Editing a minibinder against a bacterial DUF2384 protein

The target was a bacterial DUF2384 domain-containing protein: MDRNSTENNKKKWEALVDFISLKFGDGKKLDLQAILFLIGVNELGQGYRDFTKDEKINLLHIAICKLLSRYGYYEYIGKDEDGWPHWKTNTTLPPLKGGEQTILMKEASILYFSESGIDF

The starting minibinder was: SASSLSSAARLRSSSKEEGKAVREFQEELQAFKEEEGLPGDSDEENDLVLSYILRLARGNPLRRLREEQAAAQ

The predicted pose of the binder on its target:
């Protein structure tokens, strides 16, 4: 089962990428950071607009924090006056290395979209 | 959760304009990744890109100010 769940996550990740690329990619395959950007925009809840460079970095940061908060790496602390959500880092957990952060991000992305009721 | 349902509704309703924004972002980030010598899509390369993003966010004055405001509430 453990080997099969790793293979299932790889298959689910590729299915998610295919779904997102078909919907948003206009013939191009979207990558992890593009999916994170979508998650960040979704979490902000303001829809599309012209984001500045600093805002785009913050959207990616929001996505990273949201996704890894599932595993205890970040703790949500509230929204600011402009509606931007914020997290603090849980420094008591060992750091992720060797691709481990990406593996968890992919797993959390699969869960994020499926828990939103999207079938892929 | 109600928050999850609201997120799904926004994903369905905003696809075209968000699609253009996402593709433009990916092109911008890909150019950055090539400049930094991380053009691939391996898990290890993505970890380095994500670490860089986290460093930029930590030094971002706007995020730091917003984080302080949120914590004060």
């Amino acid at each position: 089962m453990d080997r099969n769940s790793t293979e299932n996550n790889k298959k689910k990740w590729e299915a998610l990428v295919d779904f997102i690329s078909l919907k948003f990619g206009d013939g191009k395959k979207l990558d992890l950071q593009a999916i994170l950007f979508l998650i960040g925009v979704n979490e902000l809840g303001q829809g599309y607009r012209d984001f500045t460079k600093d805002e785009k970095i913050n959207l990616l940061h929001i996505a990273i924090c949201k996704l890894l908060s599932r595993y205890g790496y970040y703790e949500y602390i509230g929204k600011d006056e402009d509606g931007w959500p914020h997290w603090k880092t849980n420094t008591t957990l060992p750091p992720l290395k060797g691709g481990e952060q990406t593996i968890l991000m992919k797993e959390a992305s699969i869960l994020y979209f499926s828990e939103s009721g999207i079938d892929f | 959760s109600a928050s999850s349902l609201s997120s799904a509704a926004r994903l369905r309703s905003s696809s075209k304009e968000e699609g253009k924004a996402v593709r433009e972002f990916q092109e911008e980030l890909q150019a950055f990744k090539e400049e930094e010598g991380l053009p691939g899509d391996s898990d290890e390369e993505n970890d380095l890109v994500l670490s860089y993003i986290l460093r930029l966010a930590r030094g971002n004055p706007l995020r730091r100010l917003r984080e302080e405001q949120a914590a004060a509430q």

All structures and binding effects here, however plausible, were computed rather than measured.

The first mutant, with tyrosine in place of Glu28 and glutamate in place of Leu54, showed a large loss of predicted affinity. Position 28 traded a salt bridge with target Lys56 for contact with target Lys53. Glu54 hydrogen-bonded to target His61 but brought a charge against the target's hydrophobic Ile64. Either edit could have been responsible, and neither was kept.

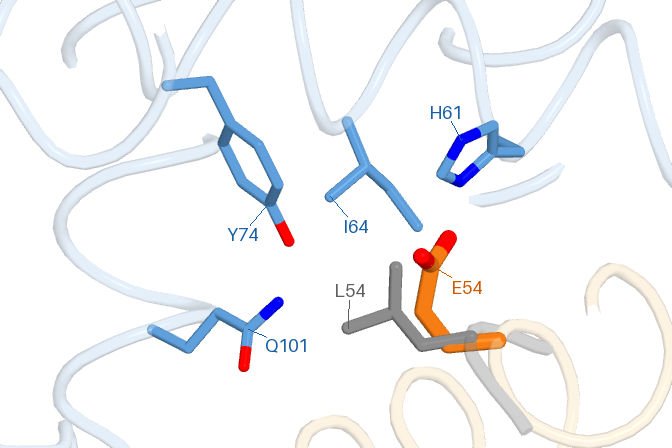
Glutamate in place of Leu54 near target His61 and Ile64, with the old side chain gray, the new one orange and target residues blue. The close-ups each come from a single predicted structure, whose polar contacts are dashed; some don't hold up in repeat predictions, and the text doesn't count them.

Putting tyrosine in place of Phe25 greatly loosened the modelled grip. The ring still lay against target Gln33, Phe37 and Leu60, and also reached Lys56. Those contacts did not explain the drop, though burying a hydroxyl may have been costly. Phenylalanine stayed.

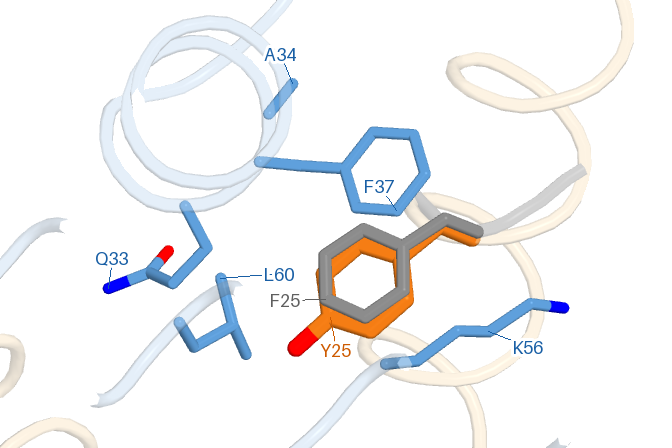
Tyrosine in place of Phe25, with target Gln33, Phe37, Lys56 and Leu60.

With methionine in place of Glu18 and glutamate in place of Gly19, the next mutant was predicted to roughly match the starting design. Met18 kept the contact with target Tyr48 and added Leu38, and both new side chains met target Phe24. Binder Arg23 lost its hydrogen bond to that phenylalanine's backbone, perhaps offsetting the extra packing. The pair was dropped.

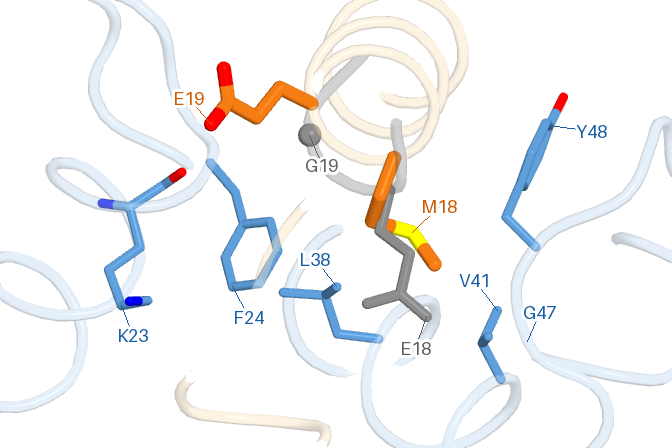
Methionine and glutamate in place of Glu18 and Gly19, with target Phe24, Leu38 and Tyr48.

The effect of valine in place of Asp47 was a sharp fall in predicted binding. Aspartate had hydrogen-bonded along the target backbone from Gly99 to Thr102, where a loop entered a helix, a natural site for a carboxylate. Valine's side chain could make no such bonds, but the mutant could not be placed reliably on the target, leaving the cause uncertain. Aspartate remained.

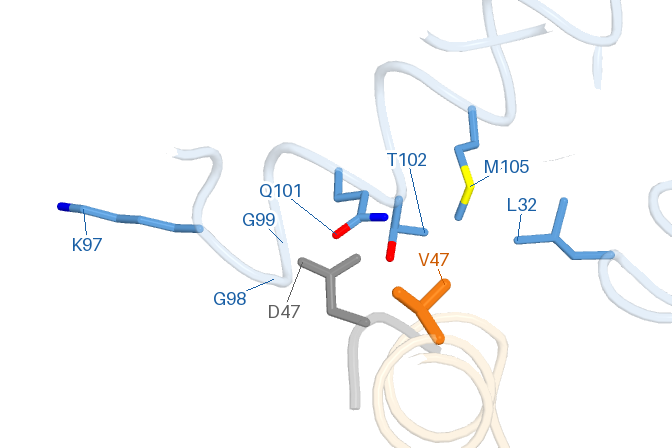
Valine in place of Asp47, with target Gly99, Gln101 and Thr102.

Against the best design so far, still the original, aspartate in place of Glu27 came out about equivalent in computed affinity. The shorter acid preserved the salt bridge to target Lys28, suggesting some freedom in length here. It was not adopted.

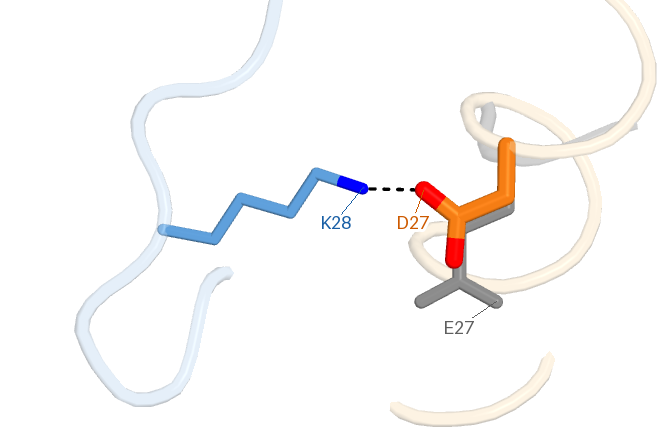
Aspartate in place of Glu27, beside target Lys28.

What tyrosine in place of Leu29 and isoleucine in place of Leu56 did was reduce predicted binding. Tyr29 reached target Leu60 and hydrogen-bonded to target Gln33, while Ile56 still touched target Ile57. Binder Lys33 and Val49 both lost hold of Gln33, so the hydroxyl may have disturbed its neighbours, although the isoleucine could also have contributed. Both edits were discarded.

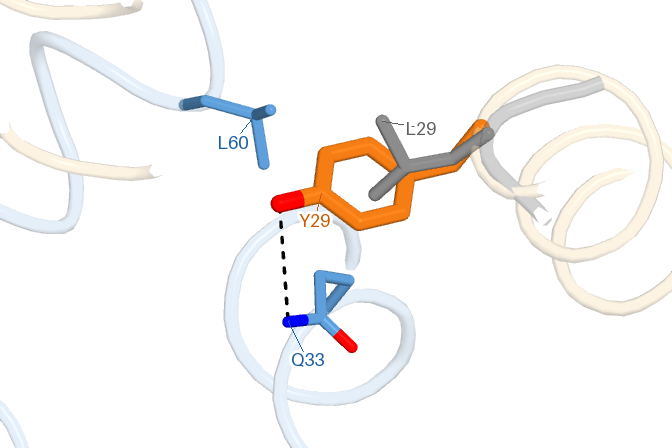
Tyrosine in place of Leu29, with target Gln33 and Leu60.

The mutant with isoleucine in place of Val22 and glutamine in place of Arg58 lost predicted affinity and was set aside. Ile22 gained target Phe24 but left Ala34 and Leu38, and binder Gln26 lost its hydrogen bond to the backbone of target Asp31. Position 58 had no consistent target contact either way. Crowding at 22 was plausible, but that edit was not tested alone.

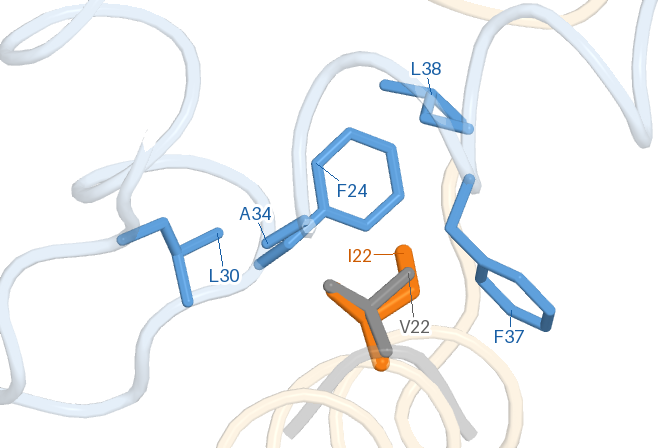
Isoleucine in place of Val22, among target Phe24, Leu30, Ala34 and Phe37.

Introducing phenylalanine in place of Leu29 improved the modelled grip. The ring kept target Gln33 and reached Leu60, as tyrosine had, but binder Lys33 and Val49 now held on to Gln33. Binder Gln30 also gained a hydrogen bond to target Asp31, while Lys33 lost its salt bridge there. A ring without a hydroxyl seemed to suit this partly hydrophobic spot, and this became the best design so far.

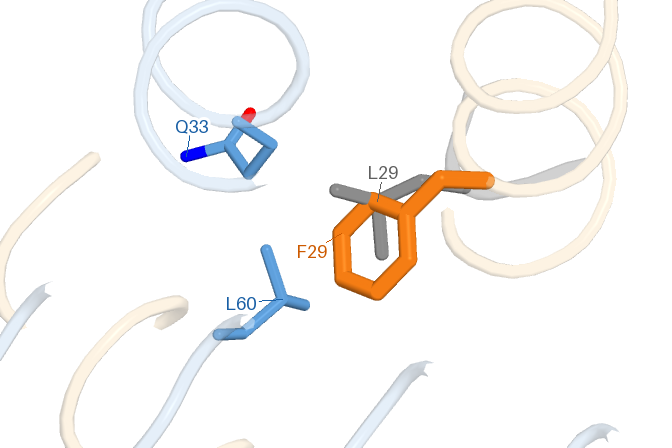
Phenylalanine in place of Leu29, with target Gln33 and Leu60.

With glutamate in place of Gln26, the mutant was expected to bind far more weakly than the Phe29 design. Glutamine had hydrogen-bonded to the backbone of target Lys29 and Asp31. Glutamate lost both bonds and put a negative charge near Asp31. The missing amide donor and the repulsion probably both mattered, and glutamine stayed.

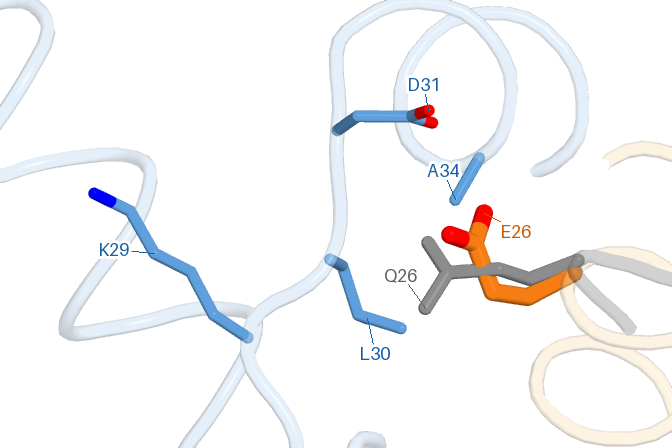
Glutamate in place of Gln26, with target Lys29, Leu30 and Asp31.

The effect of leucine in place of Arg23 on predicted binding was negligible. Leucine gave up the hydrogen bond to the backbone of target Phe24, kept target Gly25 and touched Lys28 instead of Asp26. That bond appeared dispensable, but the edit was not retained.

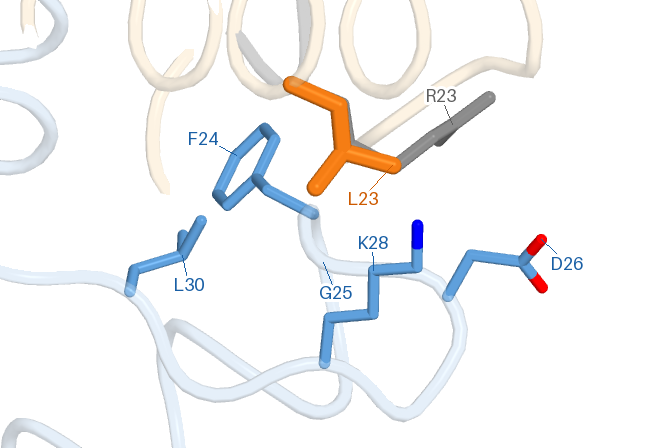
Leucine in place of Arg23, with target Phe24, Gly25, Asp26 and Lys28.

Compared with the best design so far, leucine in place of Glu44 was about level in computed affinity and was left out. Both side chains simply rested on target Gly98, which offered no charge to pair with and little surface to bury.

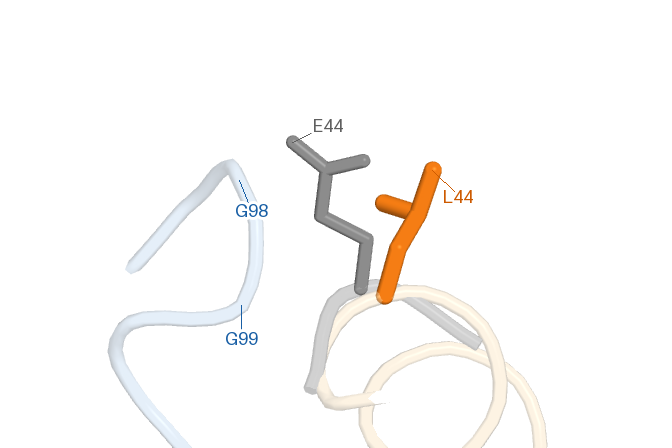
Leucine in place of Glu44, beside target Gly98 and Gly99.

What leucine in place of Ser7 and proline in place of Ser14 did was boost predicted binding. Ser7 had only grazed target Asn42, whereas leucine nestled against Asn42, Tyr112 and Ser116. Pro14 kept target Phe24, added Lys23 and may have stiffened the binder's first loop. Binder Leu11 also moved onto Phe24. Broader hydrophobic packing was a likely reason, though neither edit could be credited alone. Both joined Phe29 in the best design so far.

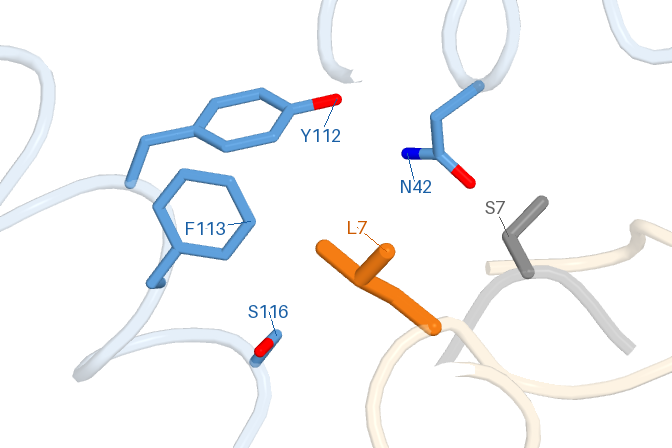
Leucine in place of Ser7, with target Asn42, Tyr112 and Ser116.

The mutant carrying methionine in place of Ala21 and tyrosine in place of Asp47 showed roughly unchanged predicted affinity. Met21 extended from target Tyr48 to Phe37, Val41 and Phe51. Tyr47 lost aspartate's side-chain hydrogen bonds but lay against target Gly98 and Gln101, its backbone still bonded to Thr102. Unlike the valine mutant, this one tolerated losing aspartate, perhaps because packing by either new residue compensated. Neither was carried forward.

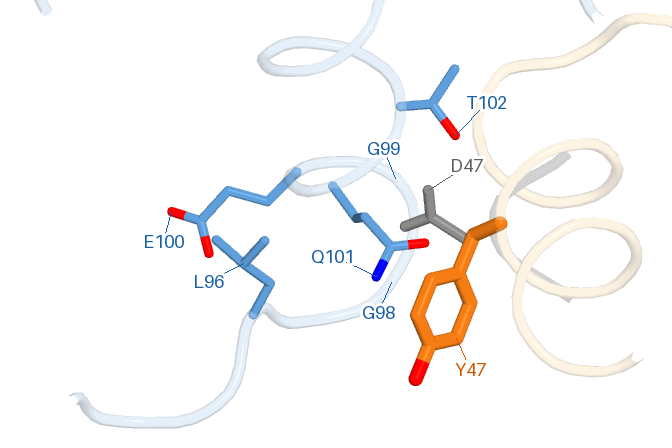
Tyrosine in place of Asp47, with target Gly98, Gln101 and Thr102.

Adding alanine in place of Ser3 and arginine in place of Gln30 left the modelled grip much the same. Position 3 never steadily engaged the target. Arg30 turned a hydrogen bond with target Asp31 into a salt bridge, possibly an even trade once the cost of shedding water was paid. The pair was not kept.

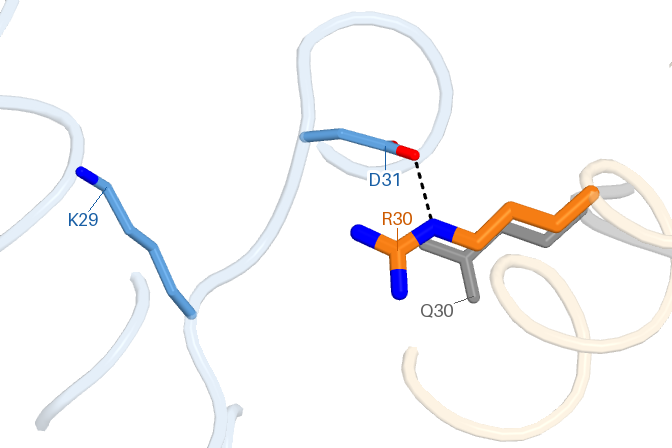
Arginine in place of Gln30, near target Lys29 and Asp31.

With leucine in place of Ala70, the mutant was expected to bind about as well as the best design so far. Contact shifted from target Asp80 to Lys79 and His86, while binder Arg66 lost its salt bridge to target Glu55. The changes may have cancelled out, and alanine stayed.

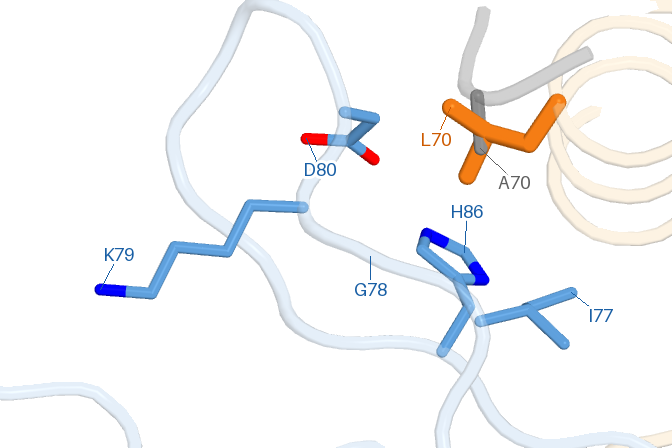
Leucine in place of Ala70 near target Lys79, Asp80 and His86, with the old binder overlaid on the new pose.

The joint effect of aspartate in place of Ser51 and valine in place of Leu54 was little change in predicted binding. Asp51 hydrogen-bonded to target Gln101, where serine had made no lasting contact. Val54 kept a nonpolar surface against target Ile64 and added His61. Hydrogen bonds lost by binder Lys33 and Asn60 may have balanced these gains, and neither edit was adopted.

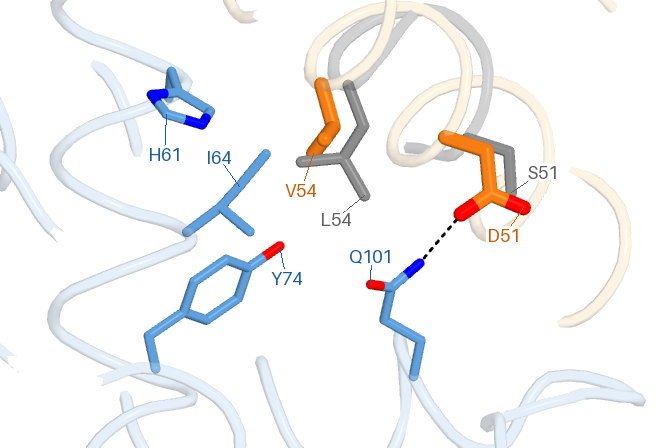
Aspartate and valine in place of Ser51 and Leu54, with target His61, Ile64 and Gln101.

The best design overall carried Leu7, Pro14 and Phe29 and was predicted to bind better than the start: SASSLSLAARLRSPSKEEGKAVREFQEEFQAFKEEEGLPGDSDEENDLVLSYILRLARGNPLRRLREEQAAAQ

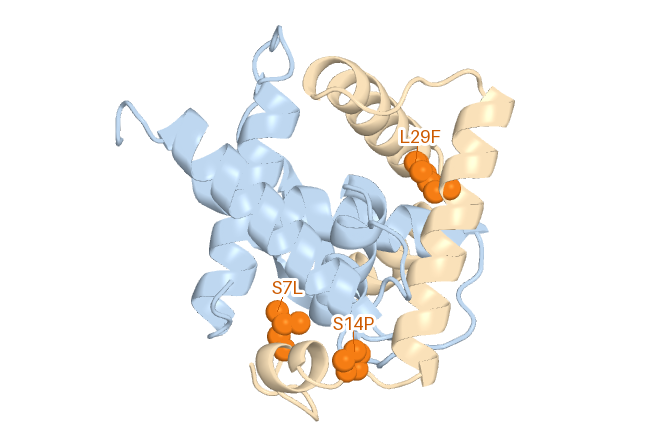
The final complex, target pale blue and binder pale orange, with side chains that differ from the start as orange spheres.

For this target, the predictions favored phenylalanines at binder positions 25 and 29 against target Gln33 and Leu60, valine at 22 near target Phe37, and nonpolar residues at 50, 53 and 54 over target Ile64. Leucine at 7 and proline at 14 together extended that packing. They also favored polar groups matched to the target backbone: glutamine at 26 and aspartate at 47, although tyrosine at 47 was tolerated alongside methionine at 21. Binder positions 23, 27, 44 and 70 accepted the edits tried without predicted benefit. The clearest things to avoid were tyrosine at 25, glutamate at 26 and valine at 47. Paired edits also cast doubt on isoleucine at 22, tyrosine at 28 or 29, and glutamate at 54.